The starting design is a 112-residue nanobody set against fatty acid binding protein 6 from Estrildidae. Target and binder are modeled together, so every structure and binding outcome here is a prediction, not a measurement.

Target: MAFSGKYEFEGDENYDAFVQKIGLPSDKVEMGRNCKIVTEVVQNGNDFTWTQHFPGGRTTTNTFTVGKEADMETMGGKKFKATVKMEDGKLVADFPNYRHTAEICGGKLVEISTSSGVVYKRTSKKIA

Starting nanobody: EVQLVESGGGLVQAGGSLRLSCVASGIIDGDSSRAWYRQPPGNERDWVATIGSSSTRYADSVKGRFTVSRDNAKNTLYLQMNSLEPEDTATYYCWDFDLFIWGQGTLVTVSS

Predicted complex (target, then binder):
């Protein structure tokens, strides 16, 4: 239950360096700049429902079980496969040249994206 | 299932040119954002160039020498590489930002 809650974006670190390093196209750079996502997490043991509410009203929901390959969906509706692991209290998704982690730190949801040695951090405060 | 297949790599002398191709072998969105990366021997995979629906971007190390383009009718992404230097020696990979897939790579060797 450590992750269960509703979290509202409150800030980030290193966005410009990260998007430049990964070569993110200009339209996606502007979409992601100070993107005020509200994240709802329902955790039942190893089973997660991870819902993201984006500015403009779009909502994306992903379900996964720790350690099992899951079908996932991006904000743009594109399908992909991922296995989410639990490591030292962190949820971890590894891809070639990209790593995403999520953890609860001080009651806040902290998400770290790493690519080619450059780290991007998002922090969201718990609101419910 | 979509696969990305790179081709056009080879041995070229410094100052020369090569054109790389990345063909998608399935149904893709013509507006998808795609990129070229390269991995020099013994190093991490580095971003080279990106083409989006309405823009292109280049790493500083290749600006003015490399041009990314695409032909949506052929489901093909191109990288025109001019004024090649030995430091451009790498395996070049095609990447799709929407599908999160890589190609298998094509080797470019630039000799002095």
């Amino acid at each position: 239950m450590a992750f269960s809650g509703k979290y509202e974006f409150e800030g980030d670190e290193n966005y410009d360096a990260f998007v430049q390093k990964i070569g993110l196209p200009s339209d996606k750079v502007e979409m992601g700049r100070n993107c005020k996502i509200v994240t709802e997490v329902v955790q039942n043991g190893n089973d997660f429902t991870w819902t993201q509410h984006f500015p403009g009203g779009r909502t994306t929901t992903n379900t996964f079980t720790v350690g099992k390959e899951a079908d996932m969906e991006t904000m743009g509706g594109k399908k992909f496969k991922a296995t989410v692991k639990m490591e030292d209290g962190k949820l971890v998704a590894d891809f070639p040249n990209y790593r995403h982690t999520a953890e609860i730190c001080g009651g806040k949801l902290v998400e770290i994206s790493t690519s080619s040695g450059v780290v991007y951090k998002r922090t969201s405060k718990k609101i419910a | 299932e979509v696969q990305l297949v790179e081709s056009g790599g080879g041995l070229v002398q410094a100052g020369g040119s090569l054109r790389l191709s990345c063909v998608a072998s399935g149904i893709i969105d013509g507006d998808s954002s795609r990129a070229w990366y390269r991995q020099p021997p013994g190093n991490e995979r580095d971003w080279v160039a990106t083409i989006g629906s309405s823009s292109t971007r280049y790493a500083d190390s290749v600006k003015g020498r490399f041009t990314v383009s695409r032909d949506n009718a052929k489901n093909t992404l191109y990288l025109q590489m001019n004024s090649l230097e030995p430091e451009d020696t790498a395996t070049y990979y095609c990447w799709d930002f929407d599908l999160f897939i890589w190609g298998q790579g094509t080797l470019v060797t630039v000799s002095s």

Numbering runs sequentially along each chain, and residues are the binder's unless marked as the target's. S33, W47, T50, R57 and F97 gather around the target's stretch from I22 to P25, while Y37 hydrogen-bonds to its backbone. D29 and D98 form salt bridges with target K78 and K28, respectively, and F100 rests on target F80. In the framework, W102 lies against target P96 and N97, and R45 reaches target S116. This design is the first running best.

## Design 1: D29N and T50D

D29 pairs with target K78, while T50 hydrogen-bonds to the backbone of target G23 and rests on target P25. What happens when D29N removes one negative charge and T50D adds another?

Result: The design ranks far worse, with no reliable pose. Aspartate may be ill suited to lying against proline, but either mutation could be responsible.

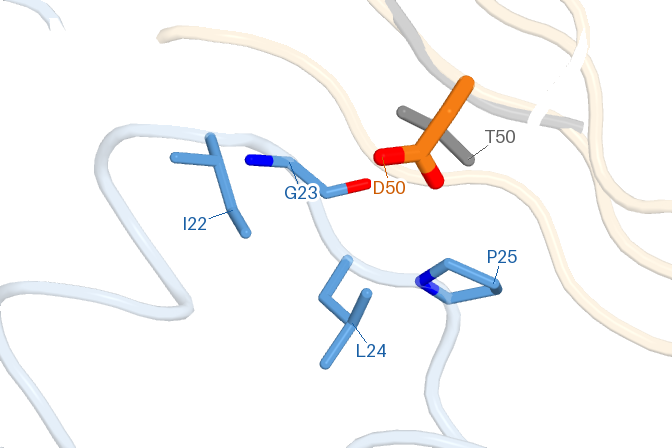
T50D laid onto the earlier pose near target I22 to P25, with the old side chain gray, the new one orange and target residues blue. In every panel, a dashed line is a polar contact in that particular model; the discussion ignores those that don't recur across predictions.

## Design 2: S33N and G52L

S33 in CDR1 sits against target P25, which G52 in CDR2 only grazes. How do the larger side chains of S33N and G52L fare?

Result: Predicted binding is much weaker, and the complex cannot be modeled confidently. Crowding around the proline is plausible, from either side chain.

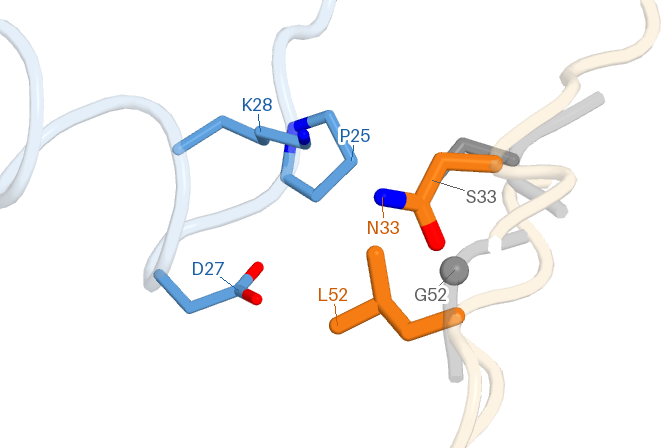
S33N and G52L beside target P25, D27 and K28.

## Design 3: T50R

T50 touches both target G23 and P25. What does T50R, a long, positive side chain, do here?

Result: It underperforms badly in silico and finds no convincing placement. This mutation comes alone, suggesting that the spot suits threonine's compact shape and hydroxyl far better than a bulky charge.

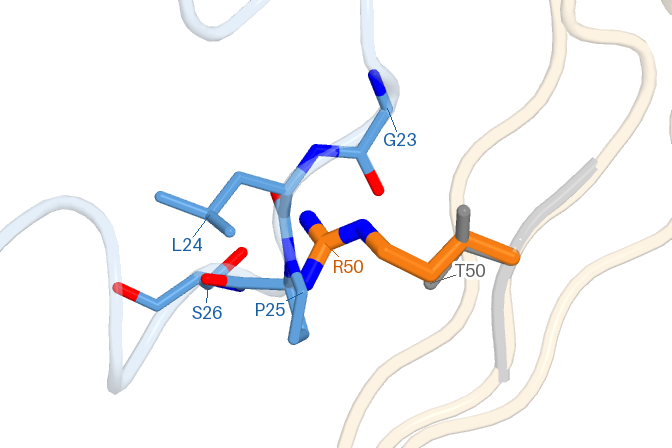
T50R laid onto the earlier pose by target G23 to S26.

## Design 4: D98E

D98 in CDR3 forms a salt bridge with target K28 and leans on target K78. D98E keeps the charge and adds a carbon. Does length matter?

Result: Predicted affinity is about unchanged, and the running best stays. E98 keeps the salt bridge, though its contact with target K78 goes, as does that of F100 with target F80. Charge seems to count for more than exact reach.

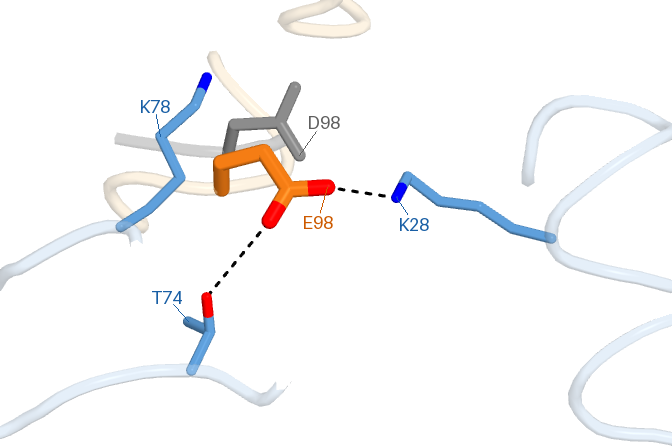
D98E with target K28, T74 and K78.

## Design 5: S33D and S55I

S33 contacts target P25, and S55 brushes target S26. What follows from an acid, S33D, together with a branched hydrocarbon, S55I?

Result: The pair is expected to hurt greatly, leaving the pose uncertain. Holding a charge against the proline ring may be costly, though S55I could contribute.

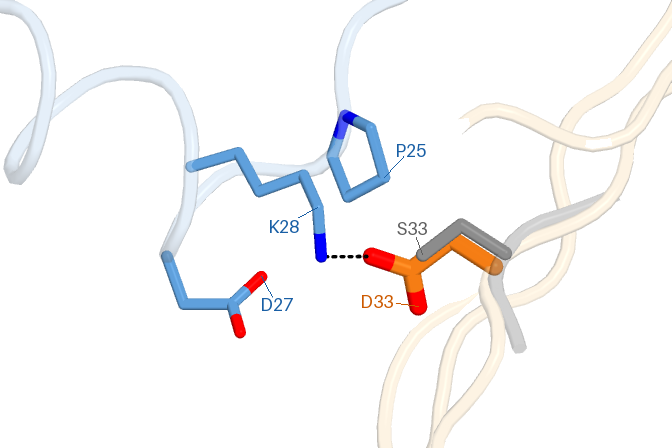
S33D near target P25, D27 and K28.

## Design 6: T50M and F100Y

T50 bonds to the backbone of target G23, and F100 lies on target F80. T50M removes a hydroxyl and F100Y adds one. How does the exchange rank?

Result: It ranks far worse, with no trustworthy pose. Methionine cannot make threonine's hydrogen bond, which fits the earlier losses at position 50, but F100Y is not tested separately.

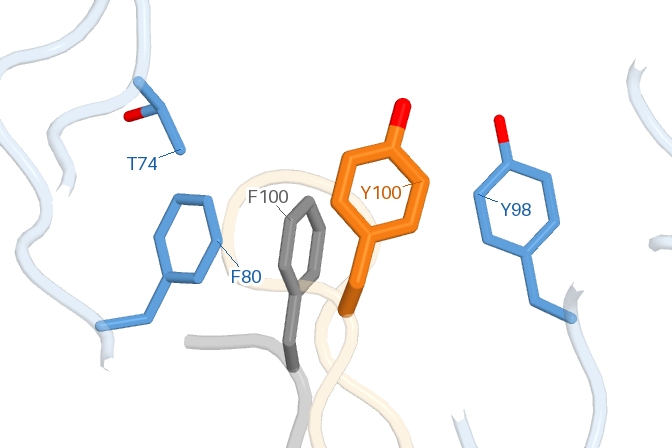
F100Y beside the target's T74, F80 and Y98.

## Design 7: S33R and R57I

S33 and R57 both lie against target P25, and R57 also hydrogen-bonds to the backbone of target L24. What if S33R and R57I relocate the arginine?

Result: Predicted affinity falls sharply, and no clear pose emerges. Arginine may overfill position 33, and isoleucine cannot offer a side-chain hydrogen bond at 57.

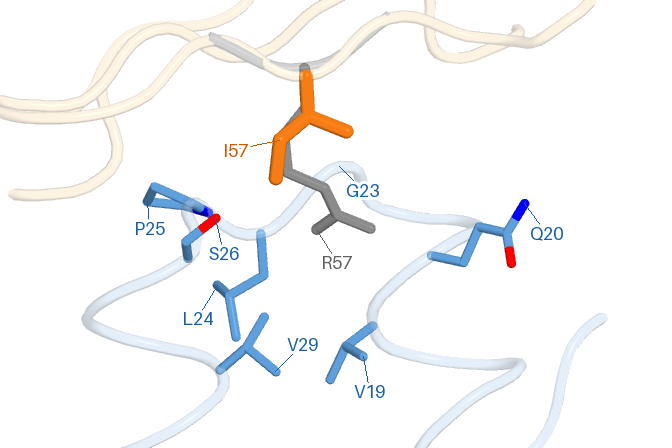
R57I laid onto the earlier pose near target Q20 and G23 to S26.

## Design 8: D29Y

D29 in CDR1 makes a salt bridge with target K78. What comes of trading it for an aromatic ring with D29Y?

Result: Predicted binding is stronger, and this becomes the running best. Y29 only skims target K78, so its own contacts do not explain the gain. Elsewhere, Y37 now rests on target N97 and E44 hydrogen-bonds to target S116, while R45 loses its bond there and D98 leaves target K78. The nanobody may have settled a little differently.

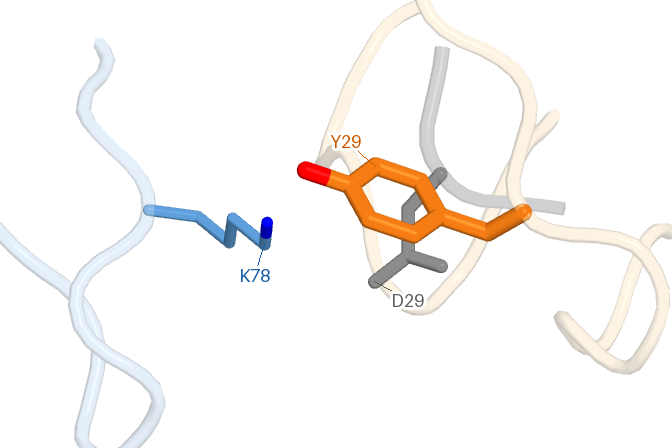
D29Y next to target K78.

## Design 9: Y58N and L99F

With Y29 carried forward, Y58 has only a glancing contact with target Q20, and L99 with target K78. What do Y58N and L99F do at these margins?

Result: The design underperforms by a wide margin and lacks a dependable pose. Such faint contacts do not explain the loss; either residue might help shape its loop.

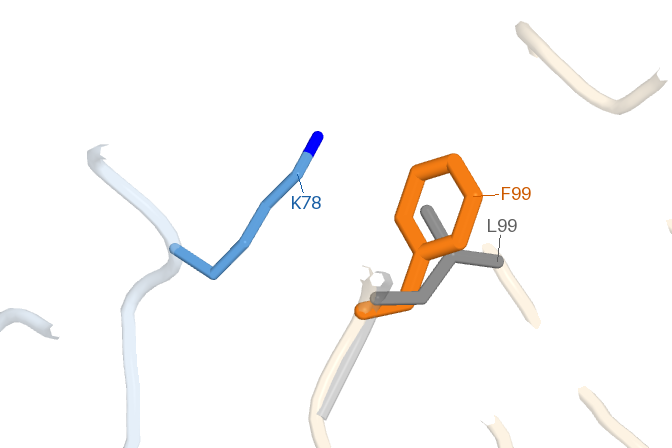
L99F laid onto the earlier pose beside target K78.

## Design 10: S55G and R57F

S55 grazes target S26, and R57 now hydrogen-bonds to target Q20 and the backbone of target L24. How does CDR2 respond to S55G and R57F?

Result: Predicted binding is far weaker, with no settled pose. Phenylalanine gives up arginine's hydrogen bonds, and glycine may loosen the loop.

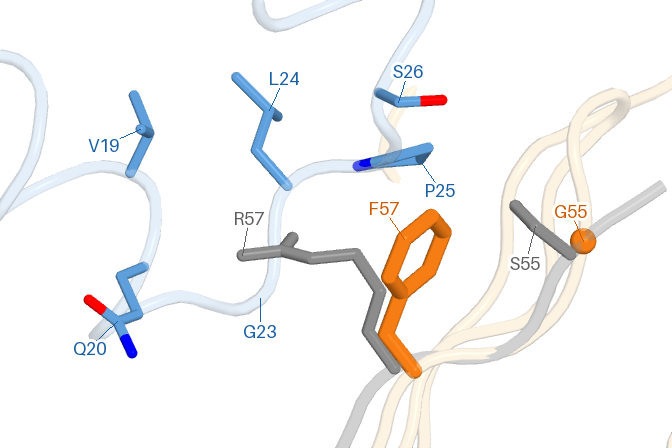
R57F and S55G near target Q20 and G23 to S26.

## Design 11: S55G and R57Y

The same residues, facing target S26, Q20 and L24, now change through S55G and R57Y. Does a hydroxyl on the ring make a difference?

Result: This too ranks far worse than the running best, and its placement is uncertain. A large ring may fit poorly at 57, though both designs also share S55G.

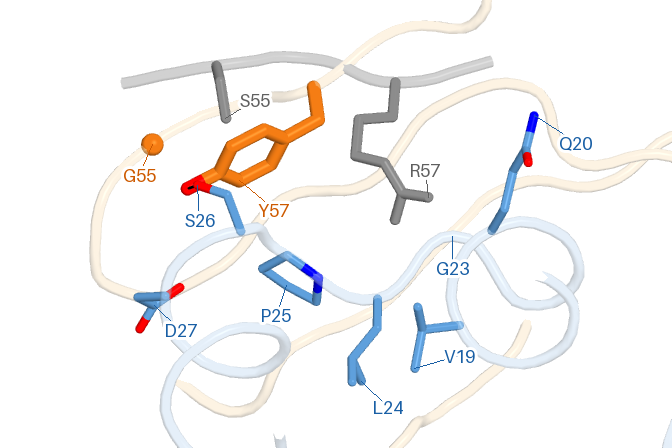
R57Y and S55G near target Q20 and G23 to D27.

## Design 12: D98W and L99D

D98 pairs with target K28, while L99 just reaches target K78. What happens when D98W and L99D shift the acid one place along CDR3?

Result: Predicted affinity drops steeply, and no pose is convincing. Tryptophan cannot keep the salt bridge to target K28, a likely cause, so L99D cannot be judged here.

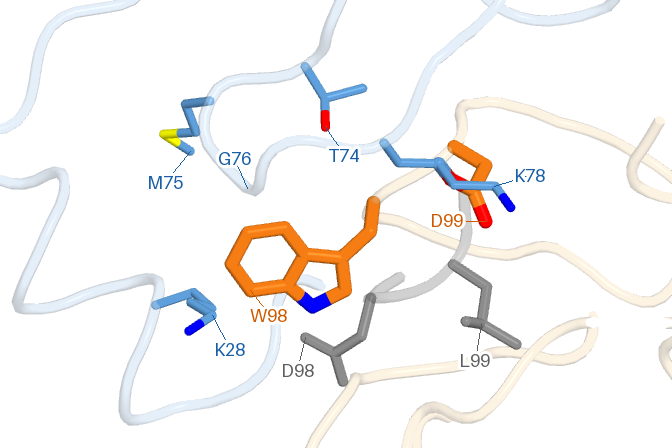
D98W and L99D with target K28, T74 to G76 and K78.

## Design 13: Y58R and F97V

Y58 brushes target Q20, and F97 spreads across target L24, P25 and K28. What is the effect of Y58R with F97V?

Result: They are expected to hurt considerably, and the binder has no reliable position. Valine probably covers too little of the patch under F97, although Y58R may share the blame.

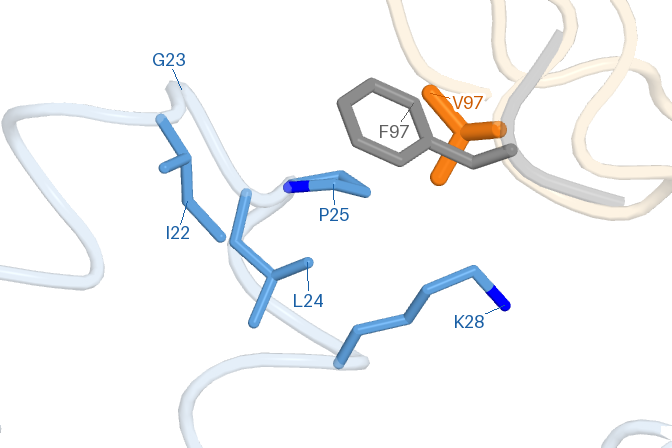
F97V laid onto the earlier pose by target I22 to P25 and K28.

## Design 14: R57Y and L99F

R57 bonds to target Q20 and L24, and L99 sits at the edge of target K78. How do R57Y and L99F behave together, with S55 retained?

Result: The design underperforms heavily in silico, without a credible pose. Each mutation has already appeared in a weaker design, so either ring, or both, may be unwelcome.

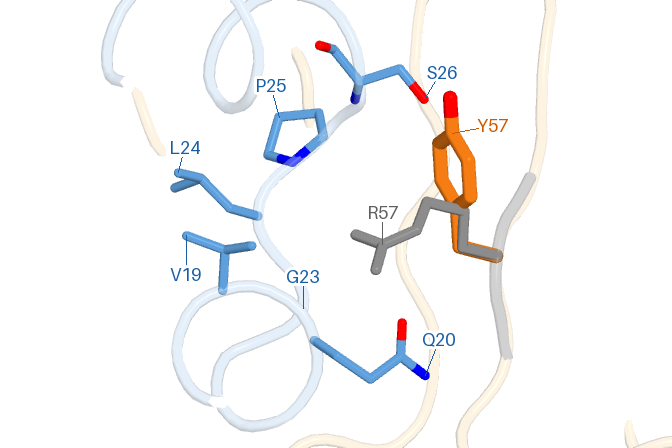
R57Y laid onto the earlier pose near target Q20 and G23 to S26.

## Design 15: D98Y

D98 holds its salt bridge to target K28. An aromatic ring can also lie along a lysine, so what does D98Y do?

Result: Predicted binding is much weaker, and the pose is unresolved. Set beside the neutral D98E, this single mutation suggests that target K28 needs an acidic partner.

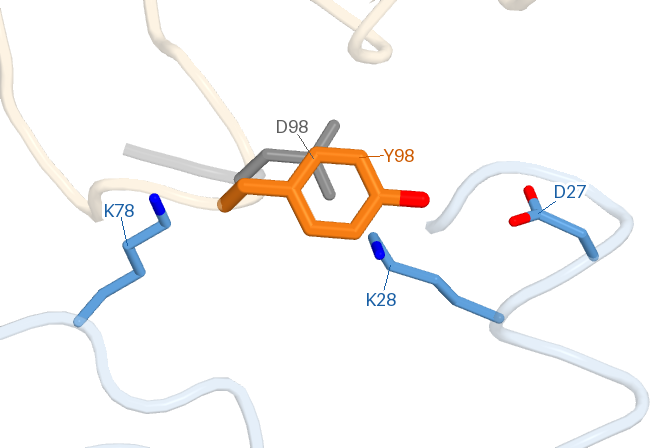
D98Y laid onto the earlier pose with target D27, K28 and K78.

## Design 16: F97W and F100L

F97 covers target L24, P25 and K28, while F100 lies on target T74 and F80. What if F97W enlarges one side chain and F100L shrinks the other?

Result: The design ranks better and takes over as the running best. W97 spans target I22 to P25 and hydrogen-bonds to the backbone of target G23, while L100 rests on target K78. The broader ring, with its NH donor, plausibly suits this stretch, but neither mutation can take sole credit.

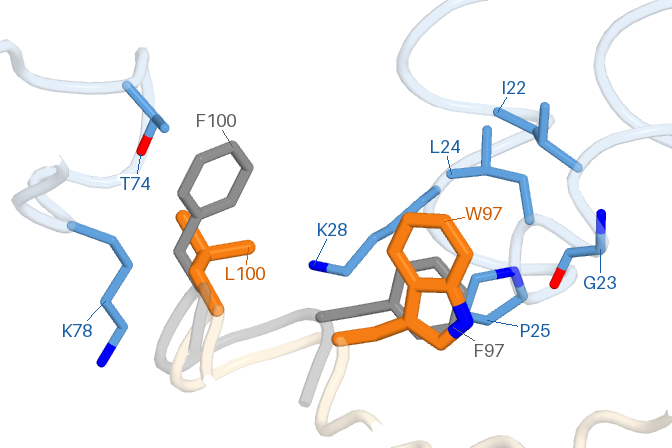
F97W and F100L with target I22 to P25, K28, T74 and K78.

## Design 17: S33K and L100D

With Y29, W97 and L100 in place, S33 still contacts target P25, and L100 lies along target K78. How do the charges of S33K and L100D fare?

Result: Predicted affinity falls a long way, with no dependable pose. Every replacement of serine at 33 has been larger and has come with a loss, hinting at tight space, though lost nonpolar contact at 100 could also matter.

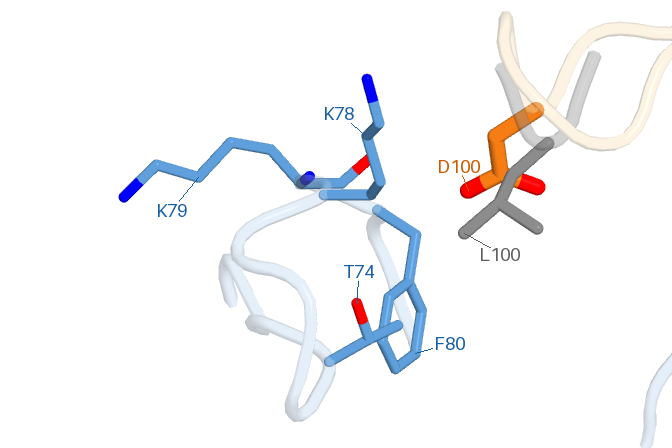
L100D laid onto the earlier pose near target T74 and K78 to F80.

## Design 18: R57H and L99D

R57 hydrogen-bonds to target Q20 and L24 and rests on target G23, while L99 scarcely meets target K78. What do R57H and L99D bring?

Result: This design outperforms the running best in silico and replaces it. D99 forms a salt bridge with target K78, whereas H57 only brushes target L24 and S26. The new charge pair is a likely contributor, now with D98 retained, unlike in design 12. Arginine's hydrogen bonds appear dispensable here, so their loss may not explain the earlier setbacks at 57.

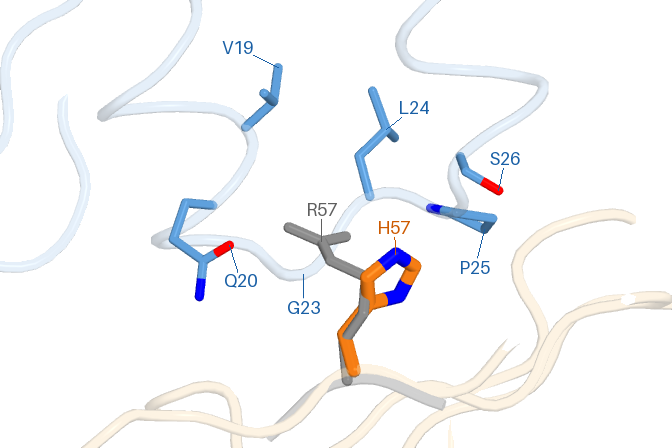
R57H near target Q20 and G23 to S26.

## Design 19: Y58F and D98N

With H57 and D99 carried forward, Y58 has no lasting target contact, and D98 still pairs with target K28. What do the conservative mutations Y58F and D98N do?

Result: They rank far worse, and the pose becomes uncertain. Asparagine keeps aspartate's size but loses its charge, consistent with the need for an acid at 98, though Y58F may play a part.

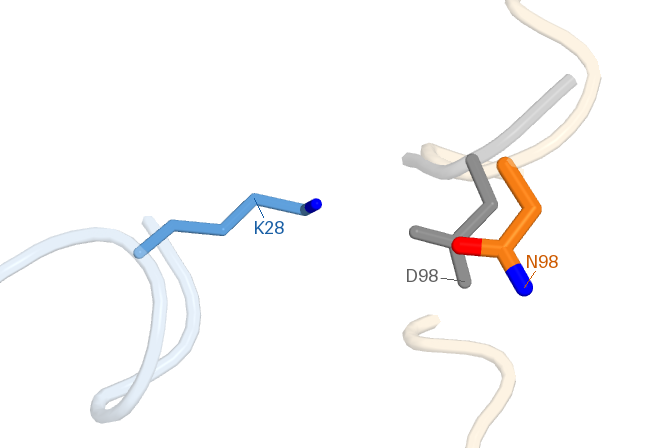
D98N laid onto the earlier pose beside target K28.

## What the predictions favor

The overall best is design 18, carrying D29Y, R57H, F97W, L99D and F100L. It ranks far better than the start, and its interface is modeled with confidence.

Final nanobody: EVQLVESGGGLVQAGGSLRLSCVASGIIYGDSSRAWYRQPPGNERDWVATIGSSSTHYADSVKGRFTVSRDNAKNTLYLQMNSLEPEDTATYYCWDWDDLIWGQGTLVTVSS

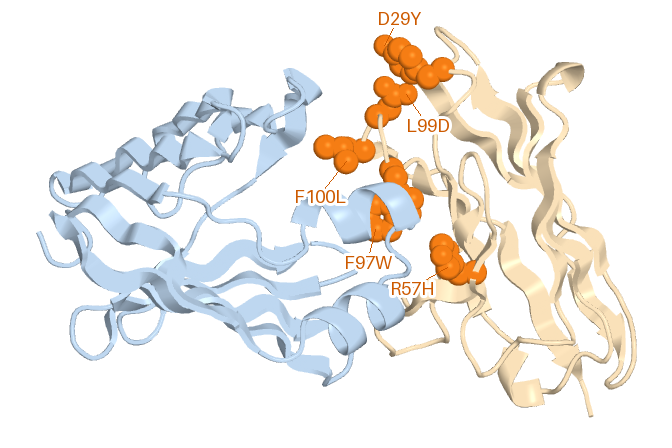
The whole final complex, with the target pale blue, the binder pale orange and side chains that differ from the start as orange spheres.

The predictions favor close cover of target I22 to P25: large aromatics at 47 and 97, a small serine at 33, and threonine at 50 to bond with the backbone. The target's lysines call for acids in CDR3, at 98 for target K28 and apparently at 99 for target K78, with leucine at 100 alongside. Tyrosine is preferred to aspartate at 29, and histidine is accepted at 57. Framework residues complete the interface, with Y37, R45 and W102 around target P96 and N97, and E44 and D46 hydrogen-bonding to target S116.

The clearest things to avoid are a bulky charge at 50 and loss of the acid at 98. On the less certain evidence of paired mutations, the predictions also discourage larger side chains at 33, a small one at 97, replacing Y58, and isoleucine or six-membered rings at 57.